# A helical minibinder against the molybdopterin synthase sulfur carrier subunit

The starting design is a 77-residue helical minibinder that lays its first and third helices against the molybdopterin synthase sulfur carrier subunit of a Thermanaeromonas species. All structures and binding effects described here are computed predictions, not experimental measurements.

Target sequence: MEVKVSTILDLAQFLGTSELTVSVPAKATVMNVLEAVRELTGRDVREKIIAPETGDLKSFIRVFVEGRDVRFLQGLATPVNPGDTVLILPPAAGG

Starting design: DDDEEKLDRIIDWAIRAALRLLEQNGSDPDKIRKEVIKEVKKRAPDLDKKILEELLEIVKEIVKQMIKAFRRAKARQ

Predicted starting complex, target first:
């Protein structure tokens, strides 16, 4: 199934684009979407947004699935559906 | 850093403000975006201009996706 990925600022610069479409398995999660971004672009956005010590999103990184903040869902295990948009946002401080 | 925590709290407030405005004013995206941006600026009057621009870009993208989600949920009713 296809899922859209949208991002801005330093993350868009890192990926070389602010939008892309990835193919994921039928029972995919946000983590599978991030894996597919690496497979498509050769750039691993997980390095920028996941804390290696916990396996969870870094502080002040925000990820939304269809307008819902995954902090209030299942985090990186949040399921995605065909045609969903996953929005990945860097911290506001620009650091 | 304390600055990142302040900005994160402003973003949380902006999300709640957008939800309130969607419930009150429907899904007029320009009106909701403008009101949320106005209130964000009030909460951070002394921010560096570049940091403010980045904060506002983040808020705009969040509000845009929230409006889309609100419209999809409303259309199912």

On binder helix 1, E4, E5 and D8 gather around the target's F60, while D8 and D12 form salt bridges with the target's R62. Helix 3 sets I58 and I62 against a nonpolar surface made of target residues I8, L9, F64, L89 and A92. Farther along, the binder's R72 pairs with target E66.

Mutations are always in the binder. Each design is made from, and compared with, the best one so far, called the reference.

## The central strands and the F60 loop

The first design combines I62V and Q65W. In the starting binder, I62 rests on target F64 and L89, while Q65 touches target E66, G67 and L87 and hydrogen-bonds to the G67 backbone. By the model, the result is far less likely to bind. No reliable pose emerges, so contacts cannot explain why, though tryptophan may be too bulky for this site.

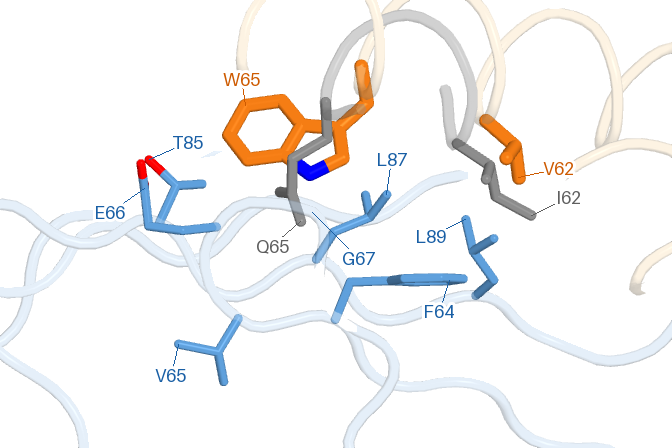
Binder mutations Q65W and I62V, with old side chains gray, new ones orange, and target residues including F64, G67, L87 and L89 blue. The close-ups each come from a single predicted structure, whose polar contacts are dashed; the text follows the consensus of the predictions, so the two can differ.

E4M replaces a glutamate that lies against the target's F60 and A93. The mutation is predicted to strengthen binding, and this design becomes the reference. Methionine touches target F60 and P91, while binder L7 loses target A93. A sizable nonpolar side chain probably suits these ring surfaces better than a charged one.

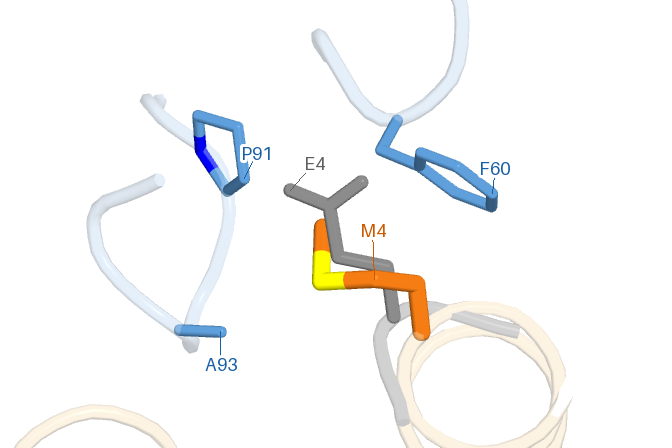
E4M beside target F60, P91 and A93.

Next come D8Q, D12N and I62M together. Binder D8 touches target F60 and holds target R62 by a salt bridge and a backbone hydrogen bond. D12 pairs with target R62 and R71, and I62 sits on target F64 and L89. The predicted effect is strongly negative, and the model cannot place the binder with confidence. Removing the acids that face the arginines is a plausible cause, but I62M may contribute.

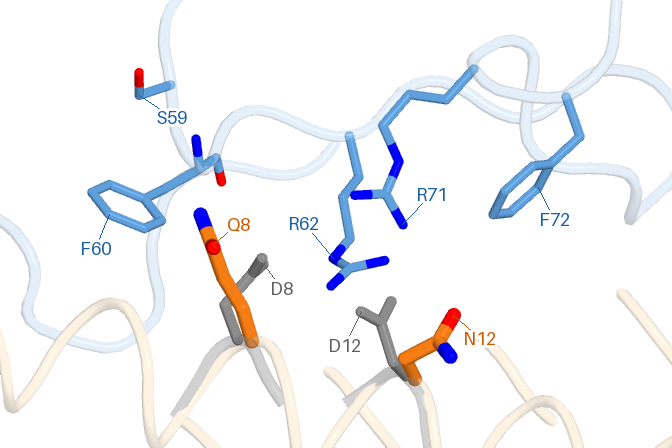
D8Q and D12N laid onto the earlier design's pose, near target F60, R62 and R71.

A69V enlarges a small helix 3 residue that contacts target E66. The modelled interaction gets weaker. Valine meets target T85 and L87 instead, and the pose shifts: binder D8 and I11 reach target A92, but M4 leaves target F60 and P91. The branched side chain seems to fit only by displacing the binder.

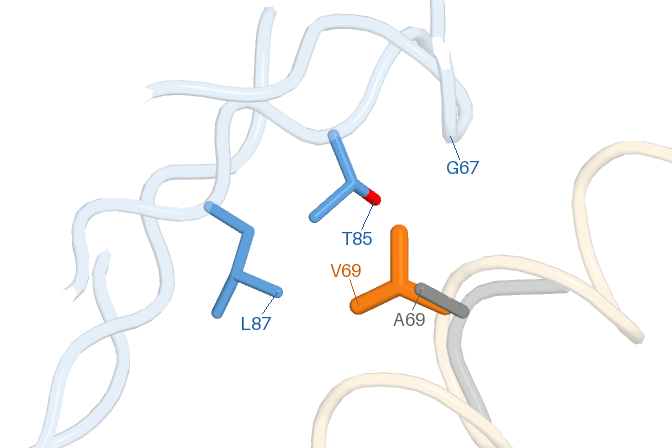
A69V near target G67, T85 and L87, with the old binder laid onto the new pose.

I58M, I62V and R72K all fall on helix 3. In the reference, I58 touches target L9 and A92, I62 touches target F64 and L89, and R72 pairs with target E66. The set is predicted to destabilize the complex. Each new residue keeps those partners, and M58 adds target I8 and L89. Elsewhere, however, binder L7 loses target A92 and D12 loses its salt bridge to target R71. These indirect losses may matter, though no single mutation can be blamed.

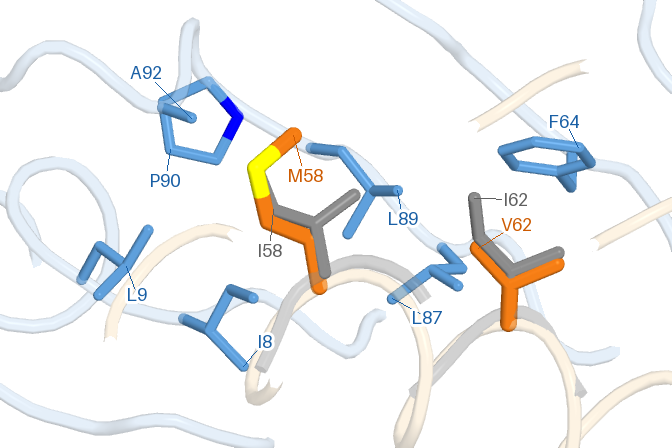
I58M and I62V among target I8, L9, F64, L89 and A92.

## Around R62 and the target's C-terminal tail

D8E adds a methylene to the aspartate that contacts target F60 and R62. This design is much less likely to bind, by the model. Glutamate retains the F60 contact and the salt bridge but loses the backbone hydrogen bond to R62. Binder I15, M66 and A69 also part from target F64, G67 and E66, respectively. Charge alone appears insufficient here, and aspartate's shorter reach probably lets both helices seat closely.

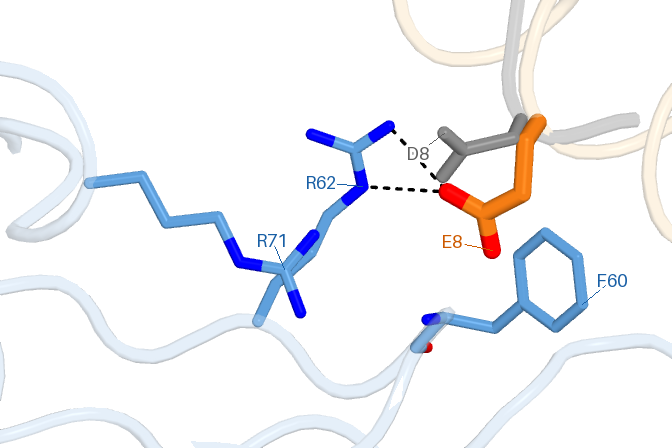
D8E with target F60, R62 and R71.

E54N and Q65V arrive together. Binder E54 touches target L9 and hydrogen-bonds to the backbone of target G94, and Q65, in the current reference, rests on target L87. The pair is predicted to stabilize the complex, and both are carried forward. N54 keeps target L9 and now touches target A92, hydrogen-bonding to its backbone, although binder L7 loses that alanine. V65 lies against target G67 and L87. The gain could come from the new hold on the tail, from a nonpolar neighbor for L87, or from both.

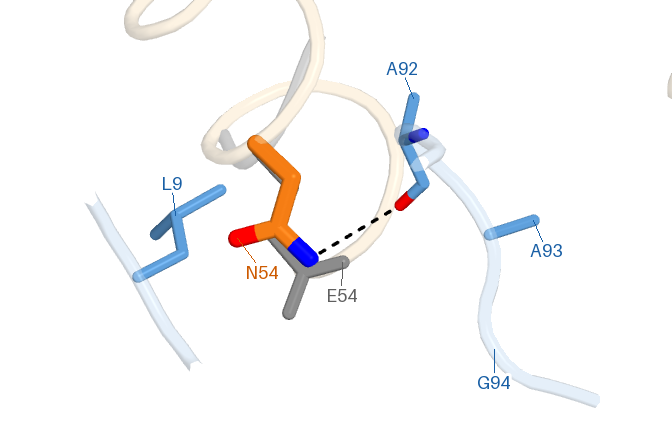
E54N beside target L9, A92, A93 and G94.

I15V trims the helix 1 residue that sits on target F64. The predicted effect is positive, so V15 joins the reference. Valine still reaches F64, and binder V65 loses target G67. The contacts do not explain the improvement, though the smaller residue may fit more easily.

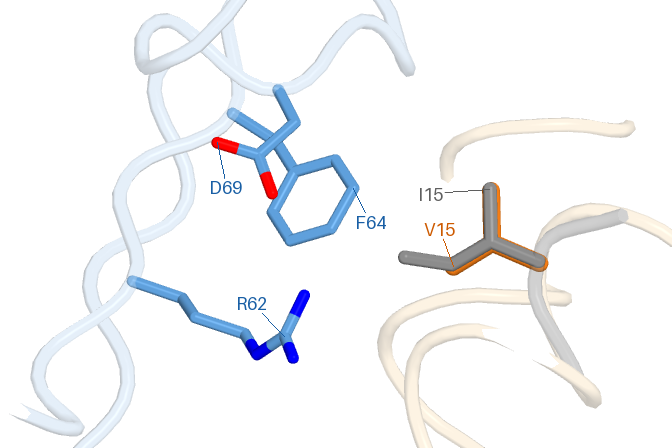
I15V near target R62, F64 and D69.

## The outer edges and the I8 patch

M4V, K68N and R72T alter both ends of the interface. Binder M4 touches target F60, P91 and A93. K68 hydrogen-bonds to target T85 while lying near the like-charged target K4, and R72 forms salt bridges with target E66 and D84. The modelled interaction gets much weaker. V4 reaches only target F60, and neither N68 nor T72 holds a lasting contact. Lost reach and lost charge pairing are both plausible causes, and this design cannot separate them.

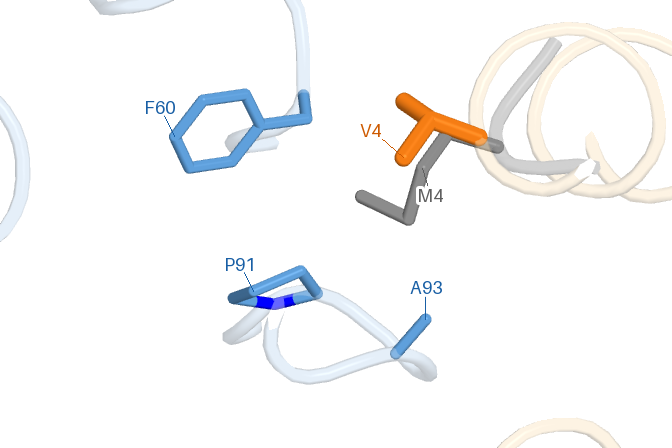
M4V with target F60, P91 and A93.

A73R puts a long, charged side chain where alanine has no regular contact with the target. Predicted binding is essentially unchanged, and the reference stays. The arginine hydrogen-bonds to the backbone of target E66 but also approaches target R68, so attraction and repulsion may cancel.

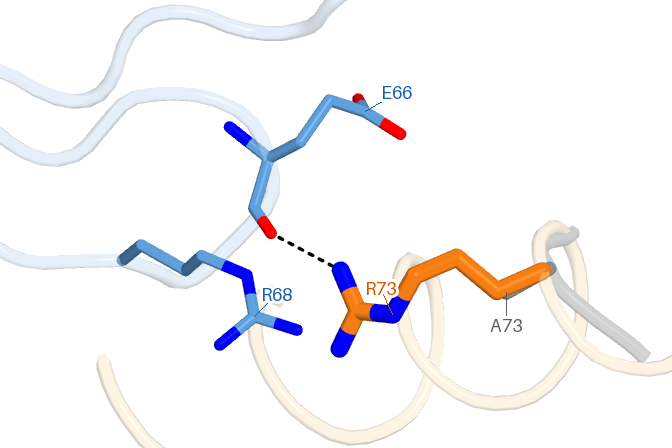
A73R near target E66 and R68.

Another design combines L7I, P29E and E61A. Binder L7 only grazes target A92 and A93, P29 on helix 2 has no stable target partner, and E61 lies on target I8 and L87. By the model, this design is more likely to bind, and it becomes the reference. A61 keeps the same neighbors, and binder I7 and I51 settle against target A92. Some contacts lapse, including that of M4 with target P91. Taking a charge off a nonpolar patch may help, as may closer packing on the tail, but neither is tested alone.

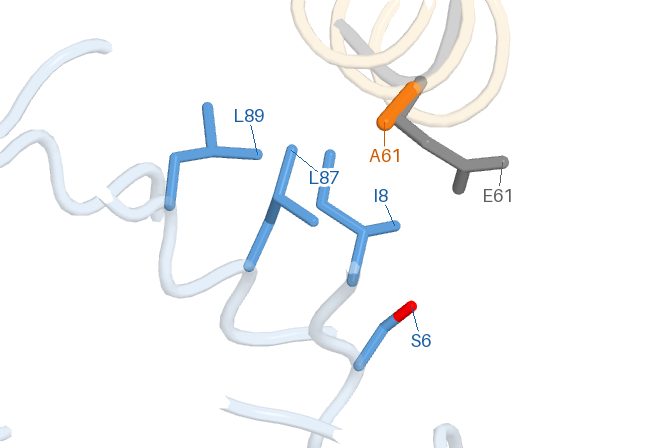
E61A among target S6, I8, L87 and L89.

M4L exchanges the methionine, now touching target F60 and A93, for leucine. The predicted effect is neutral, and M4 is retained. Leucine makes the same contacts, suggesting that either sizable nonpolar residue can serve. Binder R72 loses a hydrogen bond to the backbone of target P82 at no evident net cost.

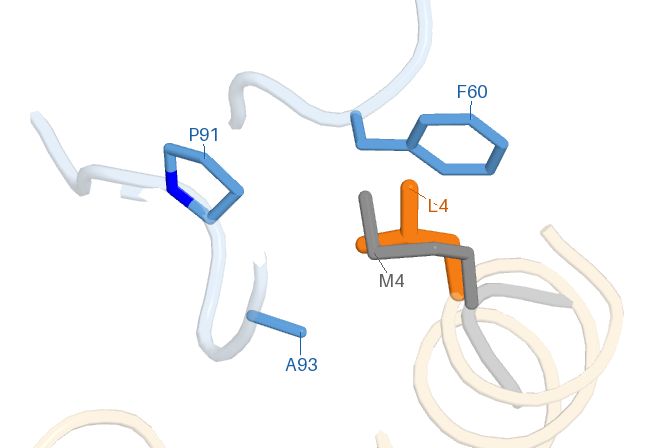
M4L beside target F60, P91 and A93.

A61I, A69N and R72Y run along helix 3. Binder A61 touches target I8 and L87, and A69 touches target E66. R72 pairs with target E66 and D84, hydrogen-bonds to the target's P82 backbone and rests on its G83. The combination is predicted to weaken binding greatly. I61 keeps its neighbors and N69 moves to target G67, but Y72 finds no steady partner, and binder V15 loses target F64. Losing the arginine's network is a likely contributor, though added bulk at 61 or 69 could also matter.

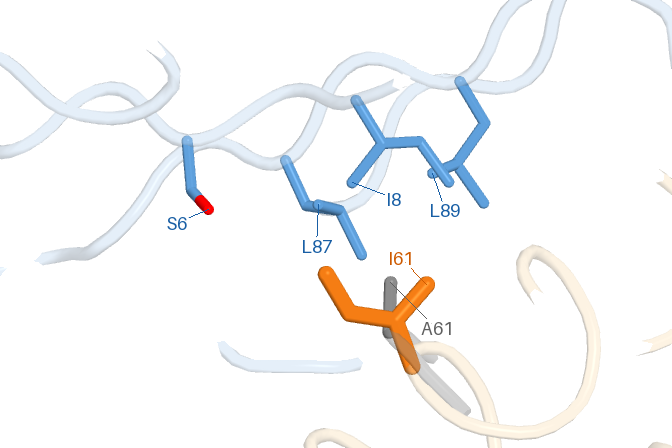
A61I with target S6, I8, L87 and L89.

## Along helix 3 and its flanks

P45H changes a loop residue with no consistent target contact, and the accompanying I51Q replaces an isoleucine lying on target A92 and A93. The modelled interaction stays about as strong, and neither is kept. Q51 only brushes those alanines, while binder M4 regains target P91. Close packing at 51 therefore seems dispensable, or is compensated here.

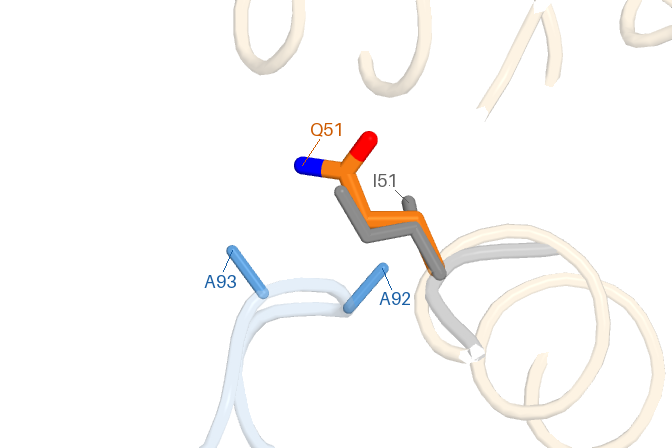
I51Q beside target A92 and A93.

A73R is tried again on the present reference, where A73 still lacks a steady target partner. The design is about as likely to bind, by the model, and is not adopted. This time arginine merely skims target E66 and R68, consistent with a peripheral position.

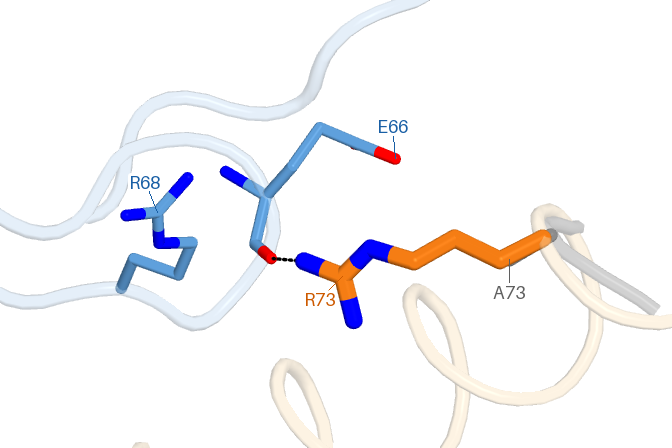
A73R with target E66 and R68.

The next design joins I58V and I67V with A73R. Of the original residues, only I58 engages the target, at its I8, L89 and A92. Predicted stability hardly moves, so the reference stands. V58 retains only target I8, V67 makes no lasting contact, and R73 hydrogen-bonds to the target's E66 backbone. Binder I51 also loses target A92. Position 58 appears to tolerate a smaller side chain, unless the other mutations mask a cost.

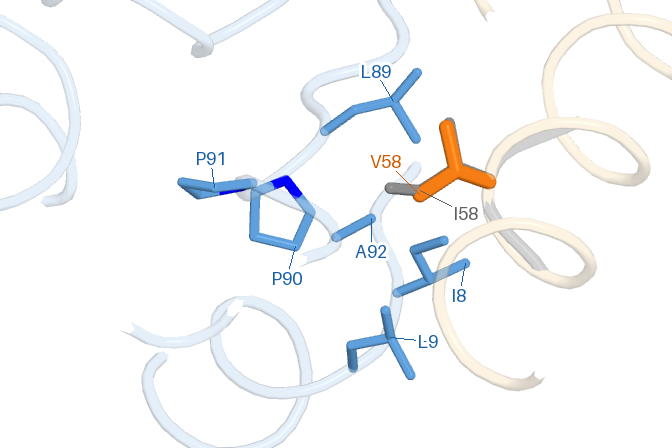
I58V among target I8, L9, L89 and A92.

D3K, A73R and R76A change the charge at binder positions that have no persistent contact with the target. There is no appreciable predicted effect, and none is carried forward. The new residues are likewise unengaged, which probably accounts for the result.

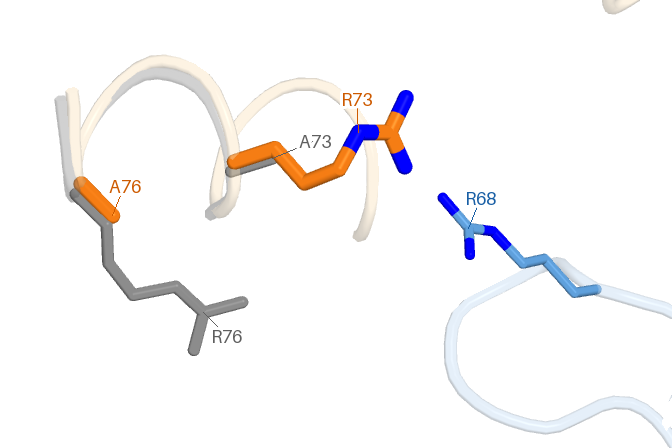
A73R and R76A, shown with target R68.

V15I, N54H and I62T involve both contacting helices. Binder V15 touches target F64, N54 touches target L9 and A92 and bonds to the latter's backbone, and I62 spans target F64 and L89. The mutations are predicted to destabilize the complex severely. I15 and H54 preserve their contacts, but T62 loses target L89, as does binder I58. Binder M4 and I51 also lose target A93 and A92, respectively. A polar threonine on this nonpolar surface is a reasonable suspect, but the design also reverses the favorable I15V, and histidine's share is unknown.

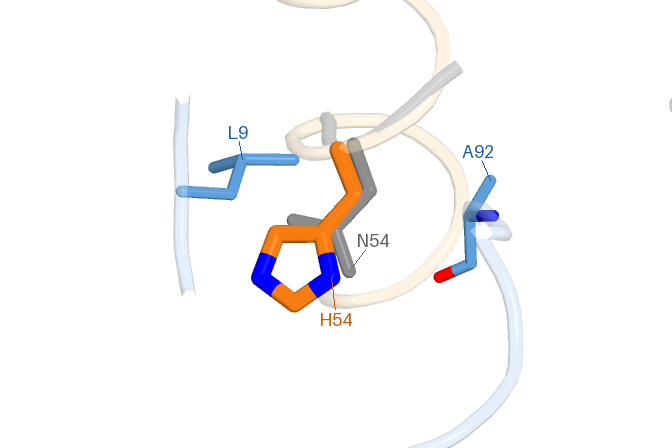
N54H beside target L9 and A92.

## The interface as a whole

The best design overall carries E4M, L7I, I15V, P29E, E54N, E61A and Q65V. By the model, it is far more likely to bind than the starting design, and its interface is predicted with confidence.

Final design: DDDMEKIDRIIDWAVRAALRLLEQNGSDEDKIRKEVIKEVKKRAPDLDKKILENLLEIVKAIVKVMIKAFRRAKARQ

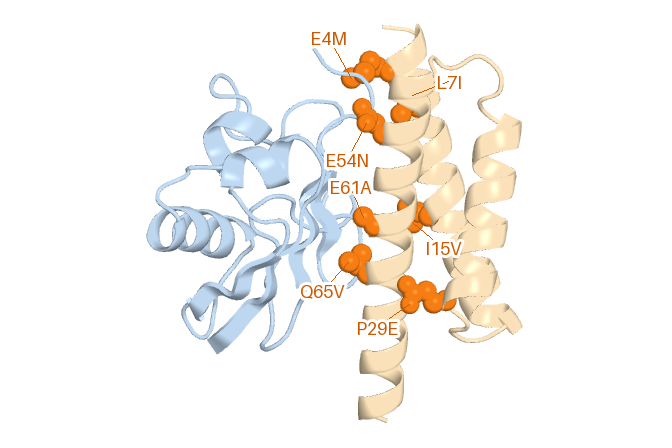
The whole final complex, with the target pale blue, the binder pale orange and side chains that differ from the start as orange spheres.

The predictions favor a nonpolar binder face flanked by well-placed charges. The clearest evidence, from single mutations, supports methionine or leucine at 4 against target F60, aspartate at 8 against target R62, valine over isoleucine at 15 on target F64, and alanine over valine at 69.

Support for the other positions comes from combined mutations and is less certain. The favored binder has D12 facing target R62 and R71, N54 bonded to the target's tail, and R72 reaching target E66 and D84. It keeps I62 across target F64 and L89, as every design that replaces it is predicted to bind more weakly. Compact nonpolar residues at 61 and 65 appear to suit the surface around target I8 and L87.

The predictions argue against lengthening or neutralizing D8, shortening or removing the charged side chain at 72, and placing bulky residues at 61, 65 or 69. The changes tried at peripheral positions 3, 45, 67, 73 and 76 offer no predicted gain.